# Redesigning a minibinder against an HxlR family regulator

The target is a bacterial transcriptional regulator of the HxlR family.

Target sequence: MRDPDIRCGVEVTLAVMGGKWKGLVLWHLRLKTLRFAQLQRRLRTVTQKMLTQQLRELEANGLIHRQIYAEVPPRVEYSLTDEGRRVVPILELMCQWGQDYLQKTEGVTLSCTNEQ

Starting binder sequence: GEEEKEKLEKILDVAVDQEPIFLQPGITKEELILIMEGFIKYLKKENPEQKEANKEREEILEKVKKLADKLSIEEIQAIAKSLVKEVKKSQ

Co-folded model of the target and the binder:
């Protein structure tokens, strides 16, 4: 039985891109195509196993594209799909809210840069 | 200097990139061996001064080729991952 439980749209969004890592992967891919090692460095504490799983799920959900270049050794790059790029404005709002929240609760101003 | 630092970073990035490729669904033993061979050739080209390490890597590949029919895909994958770990450790 696969009756869809229609719930609020936030629940759908969290199912597709929620968790500790998926939003951050999408965030770092917003500016350029990256390789696995580059993503892992930007995320800092993610293990290779966890990042592999996150990328596989994002690809399955249609938010990123994995491109394999047939060279020796093979090279793999990741980029946002059109649908993945439509998530970026949501991430920008999440970023603004998080910055405001931290400022209000701890008096800390985060550096807001696109370099991340 | 700066050139050597950049070269090392590229080598480490390539090594890290290989592990998810080694583990991709549906990879065959033949494909995995070809990818390992390509990675080892890359390392030899980029690190010709690592004569003992390059020799050990080539010996590992030859053993895997000779024993491929007796090794499971999971065992060959574990050997491939150990090549990546060796490169990271030698930085």
């Amino acid at each position: 039985m696969r009756d869809p439980d229609i719930r609020c749209g936030v629940e759908v969004t969290l199912a597709v891109m929620g968790g500790k890592w998926k939003g951050l992967v999408l965030w770092h891919l917003r500016l350029k195509t990256l390789r696995f090692a580059q993503l892992q460095r930007r995320l800092r504490t993610v293990t290779q196993k966890m990042l592999t799983q996150q990328l596989r799920e994002l690809e399955a959900n249609g938010l990123i594209h994995r491109q394999i270049y047939a060279e020796v050794p093979p090279r793999v790059e990741y980029s946002l799909t059109d649908e993945g790029r439509r998530v970026v404005p949501i991430l920008e709002l999440m970023c603004q809210w998080g910055q405001d929240y931290l400022q209000k609760t701890e008096g800390v101003t985060l550096s807001c840069t696109n370099e991340q | 200097g700066e050139e050597e630092k950049e070269k090392l970073e590229k080598i480490l990035d390539v090594a890290v990139d290989q592990e998810p490729i080694f583990l991709q669904p549906g990879i065959t033993k033949e494909e995995l061996i070809l990818i390992m061979e390509g990675f080892i050739k890359y390392l030899k080209k980029e690190n010709p001064e690592q004569k003992e390490a390059n020799k050990e890597r080539e010996e590992i590949l030859e053993k895997v080729k000779k024993l491929a029919d007796k090794l499971s895909i999971e065992e060959i994958q574990a050997i491939a991952k150990s090549l990546v770990k060796e490169v990271k450790k030698s930085q």

All structures and binding effects described here are computed, not measured in a laboratory.

## P20Q/Y42W

Problem: Binder P20, in helix 1, rests against target F36, and binder Y42, in helix 2, against target P73. What does P20Q/Y42W do?

Solution: The mutant is predicted to improve binding and becomes the parent. Q20 keeps the F36 contact and hydrogen-bonds to target T52 and, through backbone, R66, while W42 still touches P73. Proline has no hydrogen-bond donor, so glutamine may suit this partly polar site better, though neither change is tested alone.

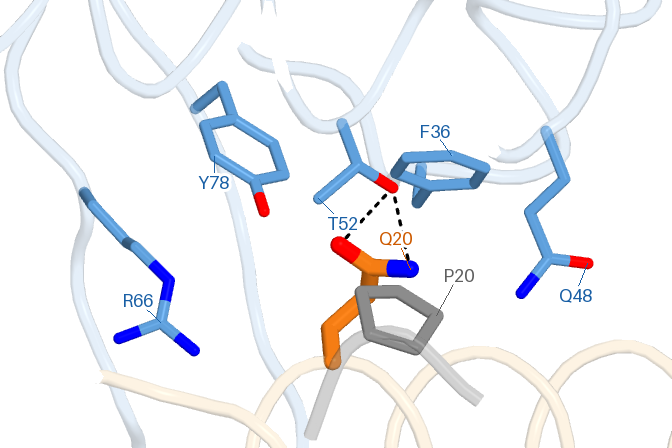
P20Q beside target F36, T52 and R66, with the old side chain gray, the new one orange and target residues blue. The close-ups each come from a single predicted structure, whose polar contacts are dashed; the text follows the consensus of the predictions, so the two can differ.

## E19D/F39M/W42K

Problem: Binder E19 hydrogen-bonds to target Q48, while F39 grazes target P73 and W42 leans on it. How does E19D/F39M/W42K compare with the parent?

Solution: It is expected to be a much weaker binder, with no reliable modelled pose. The shorter aspartate may fall short of Q48, and removing two aromatic rings may leave P73 poorly covered.

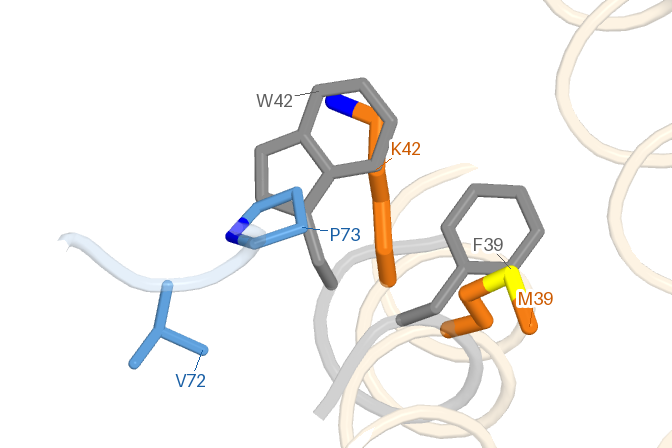
F39M/W42K near target V72 and P73, overlaid on the parent's pose.

## V16I/Q18E/I35L/F39I

Problem: Binder V16 touches target F36, Q18 hydrogen-bonds to the backbone of target P74, I35 contacts that same proline, and F39 brushes P73. What follows from V16I/Q18E/I35L/F39I?

Solution: The predicted effect is strongly negative, and the binder's placement becomes uncertain. Proline's backbone can only accept a hydrogen bond, and charged glutamate cannot donate one, so Q18E is a plausible culprit among the four.

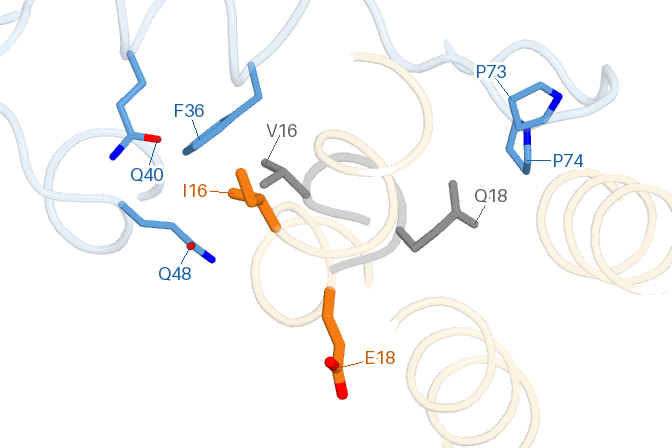
V16I/Q18E with target F36, P73 and P74.

## V14E/Q20F

Problem: Binder V14 lies against target P73, and Q20 engages target F36, T52 and R66. Does V14E/Q20F help or hurt?

Solution: It is expected to hurt greatly, and no convincing complex emerges. Glutamate may sit badly against a proline ring, while phenylalanine is bulky and cannot hydrogen-bond to T52.

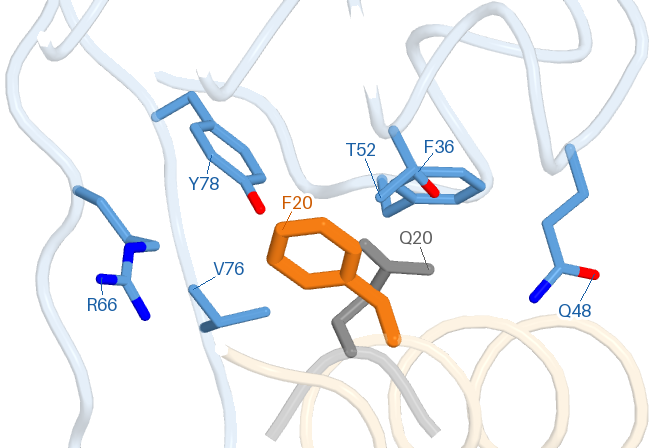
Q20F among target F36, T52 and R66.

## V16K/D17E/L23D/I35Y

Problem: Binder V16 contacts target F36, and D17 forms a salt bridge with target R35 and a hydrogen bond to the V76 backbone. Binder L23 makes a backbone hydrogen bond with target R56, and I35 touches target P74. What about V16K/D17E/L23D/I35Y?

Solution: This combination is predicted to be advantageous and is carried forward. K16 hydrogen-bonds to target Q40 and lies along Q48. E17 preserves the aspartate's bonds and also reaches target R75, while Y35 spreads over target I68, A70 and P74. Longer side chains probably cover more surface, outweighing lost hydrogen bonds to target R56, R66 and Q48.

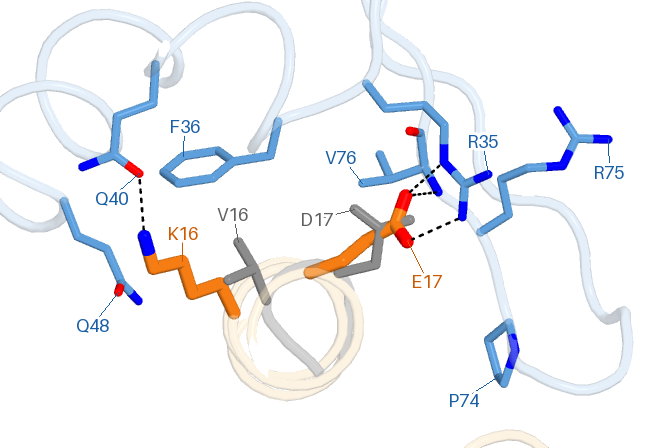
V16K/D17E with target R35, Q40, Q48, R75 and V76.

## I21V/K41M

Problem: Binder I21 nestles among target I68, P74, R75 and V76, and binder K41 touches target V72. What is the effect of I21V/K41M?

Solution: The pair is predicted to impair binding, so the parent stays. V21 reaches only P74 and V76, and M41 makes no lasting contact. Valine is one carbon smaller and may underfill this largely hydrophobic patch, though losing V72 could also matter.

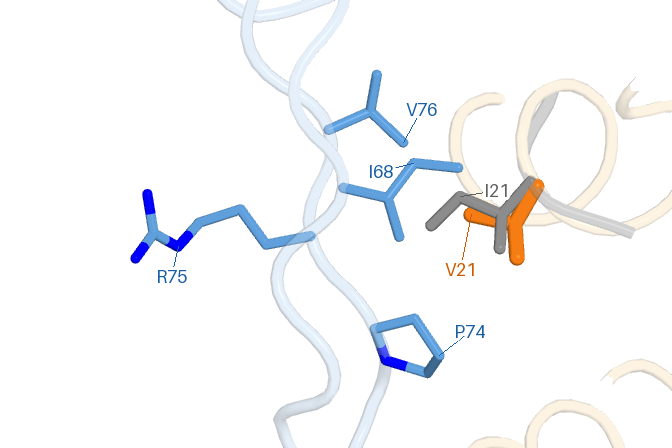
I21V against target I68, P74, R75 and V76.

## Q24G/L34E/K45E

Problem: Binder Q24, in a loop, skims target R66 and I68. In helix 2, L34 grazes target A70, and K45 has no stable contact. What does Q24G/L34E/K45E bring?

Solution: The predicted effect is positive, and this mutant is the new parent. The new residues hardly touch the target, although binder D23 gains a backbone hydrogen bond with target R56. Contacts explain little here. Glycine may let the loop settle, or added negative charge may suit this arginine-rich surface.

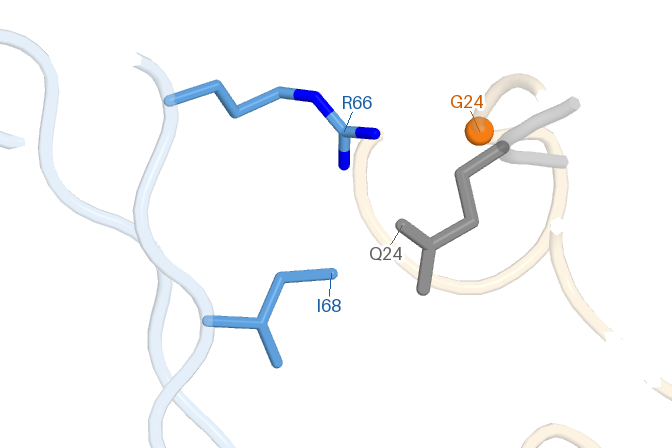
Q24G near target R66 and I68.

## E17D/Q18I/Q20I/I21Y

Problem: Binder E17, Q18 and Q20 bond to target R35, P74 and T52 respectively, and I21 fills the patch beside target V76. How does E17D/Q18I/Q20I/I21Y fare?

Solution: It is predicted to be very damaging, leaving no dependable pose. Aspartate served at 17 earlier, so likelier causes are the two lost glutamine amides or crowding by tyrosine.

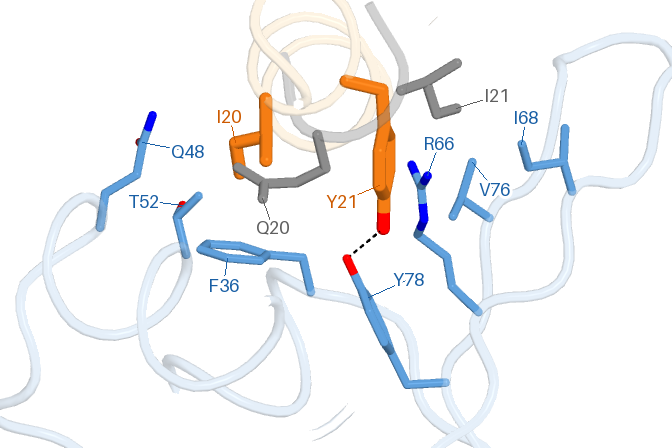
Q20I/I21Y with target F36, T52, I68 and V76.

## E17P/Q20H/K41Y

Problem: Binder E17 pairs with target R35, Q20 bonds to target T52, and K41 meets target V72. What happens with E17P/Q20H/K41Y?

Solution: Predicted binding is severely impaired, and the modelled arrangement is unreliable. Proline removes the salt bridge and may distort helix 1 at this position. The other changes cannot be judged separately.

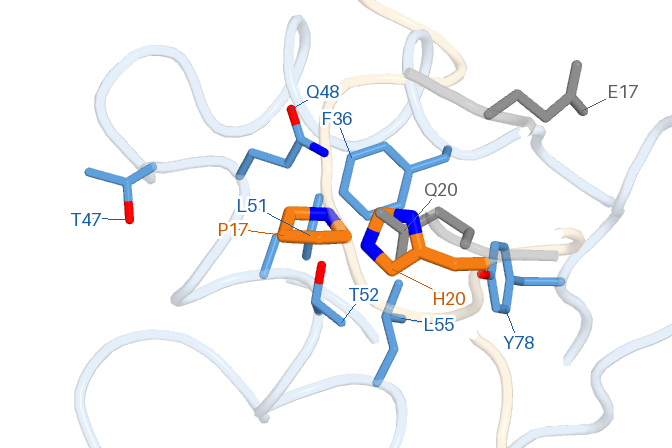
E17P/Q20H overlaid on the parent's pose, near target F36, Q48 and T52.

## V14D/E17D/D23E/G38K

Problem: Binder V14 touches target P73, E17 spans target R35, R75 and V76, and D23 makes a backbone bond with target R56. Binder G38 sits just off the target's V72–P74 loop. What should we expect of V14D/E17D/D23E/G38K?

Solution: A much weaker binder is expected, despite new contacts. Both new aspartates form salt bridges with target R35, E23 keeps the R56 bond, and K38 hydrogen-bonds to the target A70 backbone. Position 17 loses R75 and binder K16 leaves Q48, which hardly explains so large a drop. Charges against the nonpolar loop may be costly.

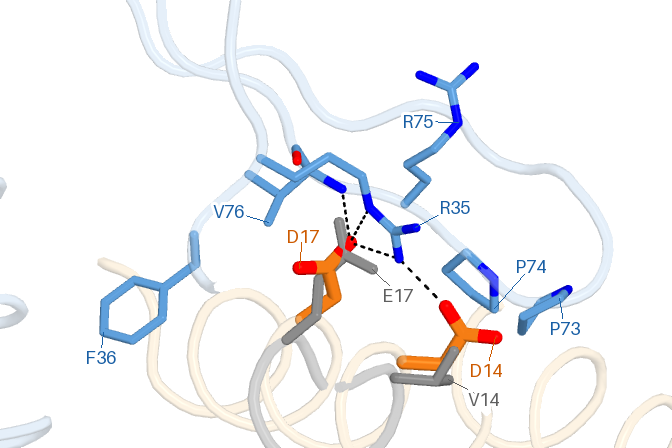
V14D/E17D with target R35, P73, R75 and V76.

## E17M/E19L/K88R

Problem: Binder E17 bonds to target R35 and E19 to target Q48, which K88 in helix 4 only brushes. Where does E17M/E19L/K88R lead?

Solution: The predicted effect is heavily negative, with no trustworthy pose. Methionine and leucine cannot reproduce the glutamates' polar bonds, which probably matters more than exchanging one basic residue for another.

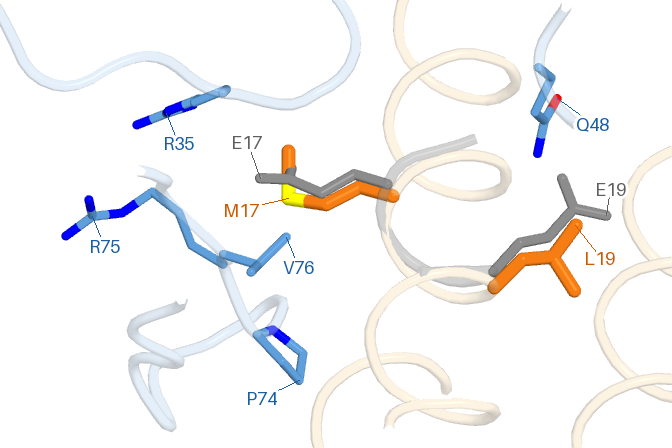
E17M/E19L with target R35, Q48 and V76.

## D13Y/Y35I

Problem: Binder D13 touches target A37 and forms a salt bridge with target R41, while binder Y35 covers target I68, A70 and P74. How does D13Y/Y35I compare?

Solution: It is expected to hurt badly, and the binder finds no clear position. Tyrosine cannot replace the salt bridge. Isoleucine was workable at 35 before but reached only P74, so reduced coverage may add to the loss.

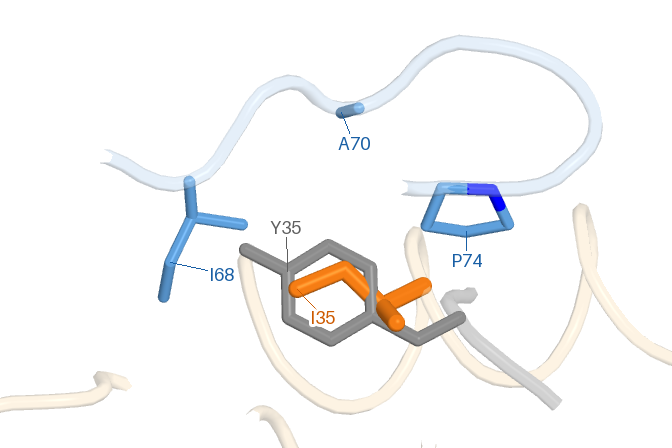
Y35I beside target I68, A70 and P74.

## E17Y/E19T/E34D/W42F

Problem: Binder E17 and E19 bond to target R35 and Q48, E34 skims target A70, and W42 covers target V72 and P73. What comes of E17Y/E19T/E34D/W42F?

Solution: The mutant is predicted to be highly damaging, and its docking is uncertain. Position 17 again loses its charge, and threonine may be too short to reach Q48.

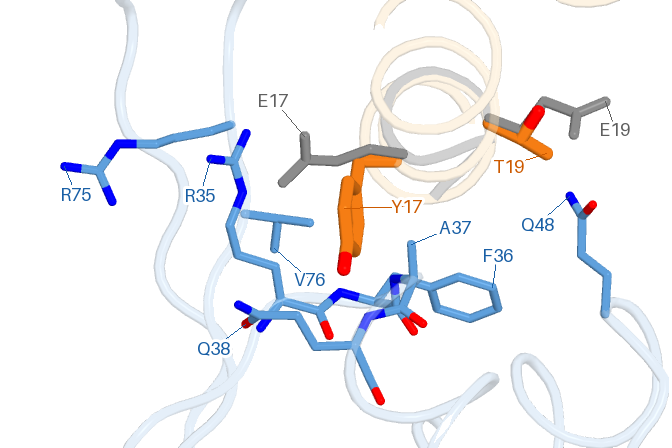
E17Y/E19T overlaid on the parent's pose, near target R35, Q48 and V76.

## V14P/K16A/E17M

Problem: Binder V14 contacts target P73, K16 engages target F36, Q40 and Q48, and E17 pairs with target R35. What does V14P/K16A/E17M do?

Solution: It is predicted to impair binding sharply, with no credible complex. The side-chain bonds to Q40 and R35 become impossible, and proline may disturb the helix.

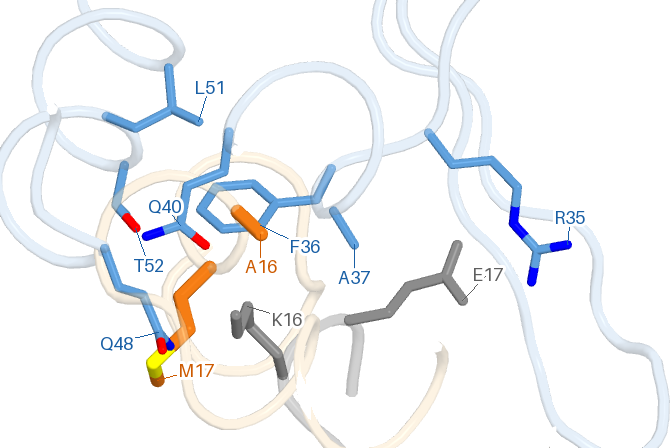
K16A/E17M overlaid on the parent's pose, near target R35, F36, Q40 and Q48.

## K16F/Q18M/I21K/K41E

Problem: Binder K16 and Q18 hydrogen-bond to target Q40 and P74, I21 lies between target I68 and V76, and K41 touches target V72. Is K16F/Q18M/I21K/K41E stronger or weaker?

Solution: It is expected to be a far weaker binder, without a well-defined pose. Two hydrogen-bond donors disappear and a charge enters the hydrophobic patch, any of which could be responsible.

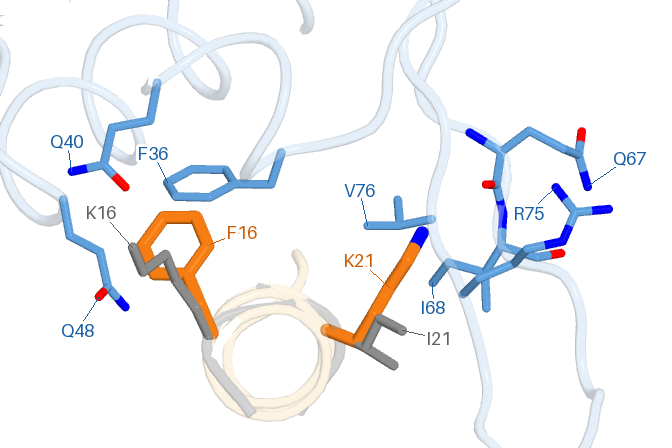
K16F/I21K overlaid on the parent's pose, near target Q40, I68 and V76.

## D13Y/K16D/Y35K/G38A

Problem: Binder D13 pairs with target R41, K16 bonds to target Q40, Y35 spans target I68, A70 and P74, and G38 borders the target's V72–P74 loop. What is the effect of D13Y/K16D/Y35K/G38A?

Solution: The predicted effect is markedly negative. Y13 trades the R41 salt bridge for a hydrogen bond to target R35, and D16 loses Q40. Binder K35 and A38 touch only P74, and binder K41 leaves V72. The new contacts apparently cannot make up for these losses.

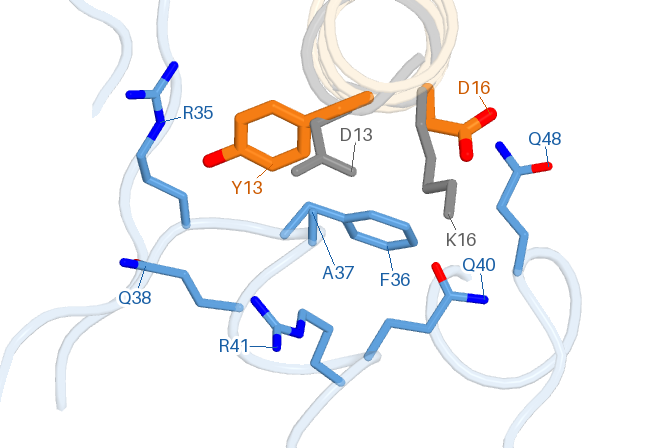
D13Y/K16D with target R35, A37, Q40 and R41.

## What this target wants from a binder

The best design combines P20Q/Y42W, V16K/D17E/L23D/I35Y and Q24G/L34E/K45E. It is expected to be a much stronger binder than the starting design, and its interface is modelled with confidence.

Final binder sequence: GEEEKEKLEKILDVAKEQEQIFDGPGITKEELIEYMEGFIKWLKEENPEQKEANKEREEILEKVKKLADKLSIEEIQAIAKSLVKEVKKSQ

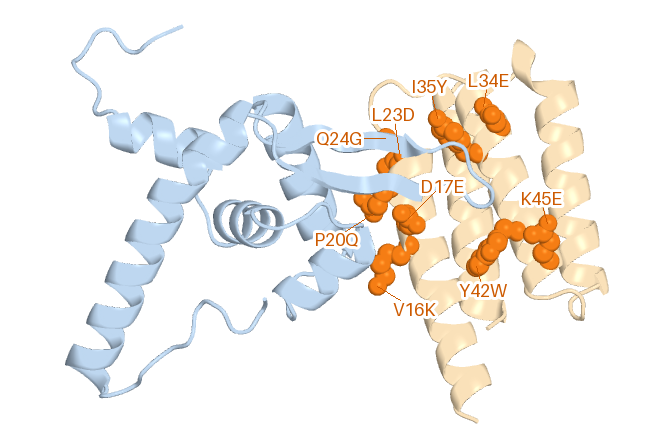
The final complex, with the target pale blue, the binder pale orange and side chains that differ from the start as orange spheres.

Helix 1 carries most of the interface. The predictions favor acidic residues at binder positions 13 and 17, facing target R41 and R35. They also favor long polar side chains: K16 for target Q40, Q18 for the P74 backbone, E19 for Q48 and Q20 for T52. Binder D23 and P25 add backbone hydrogen bonds with target R56 and R66.

Around the target's I68–V76 stretch, the predictions favor hydrophobic coverage from binder V14 and I21 and the aromatic rings of Y35 and W42, with K41 alongside and a small residue at 38.

They argue against removing the acids at 13 or 17, replacing the polar side chains at 18–20 with nonpolar ones, shrinking I21, or putting charges at 14, 21 or 38. Because every mutant combines several changes, these preferences for individual positions remain inferences.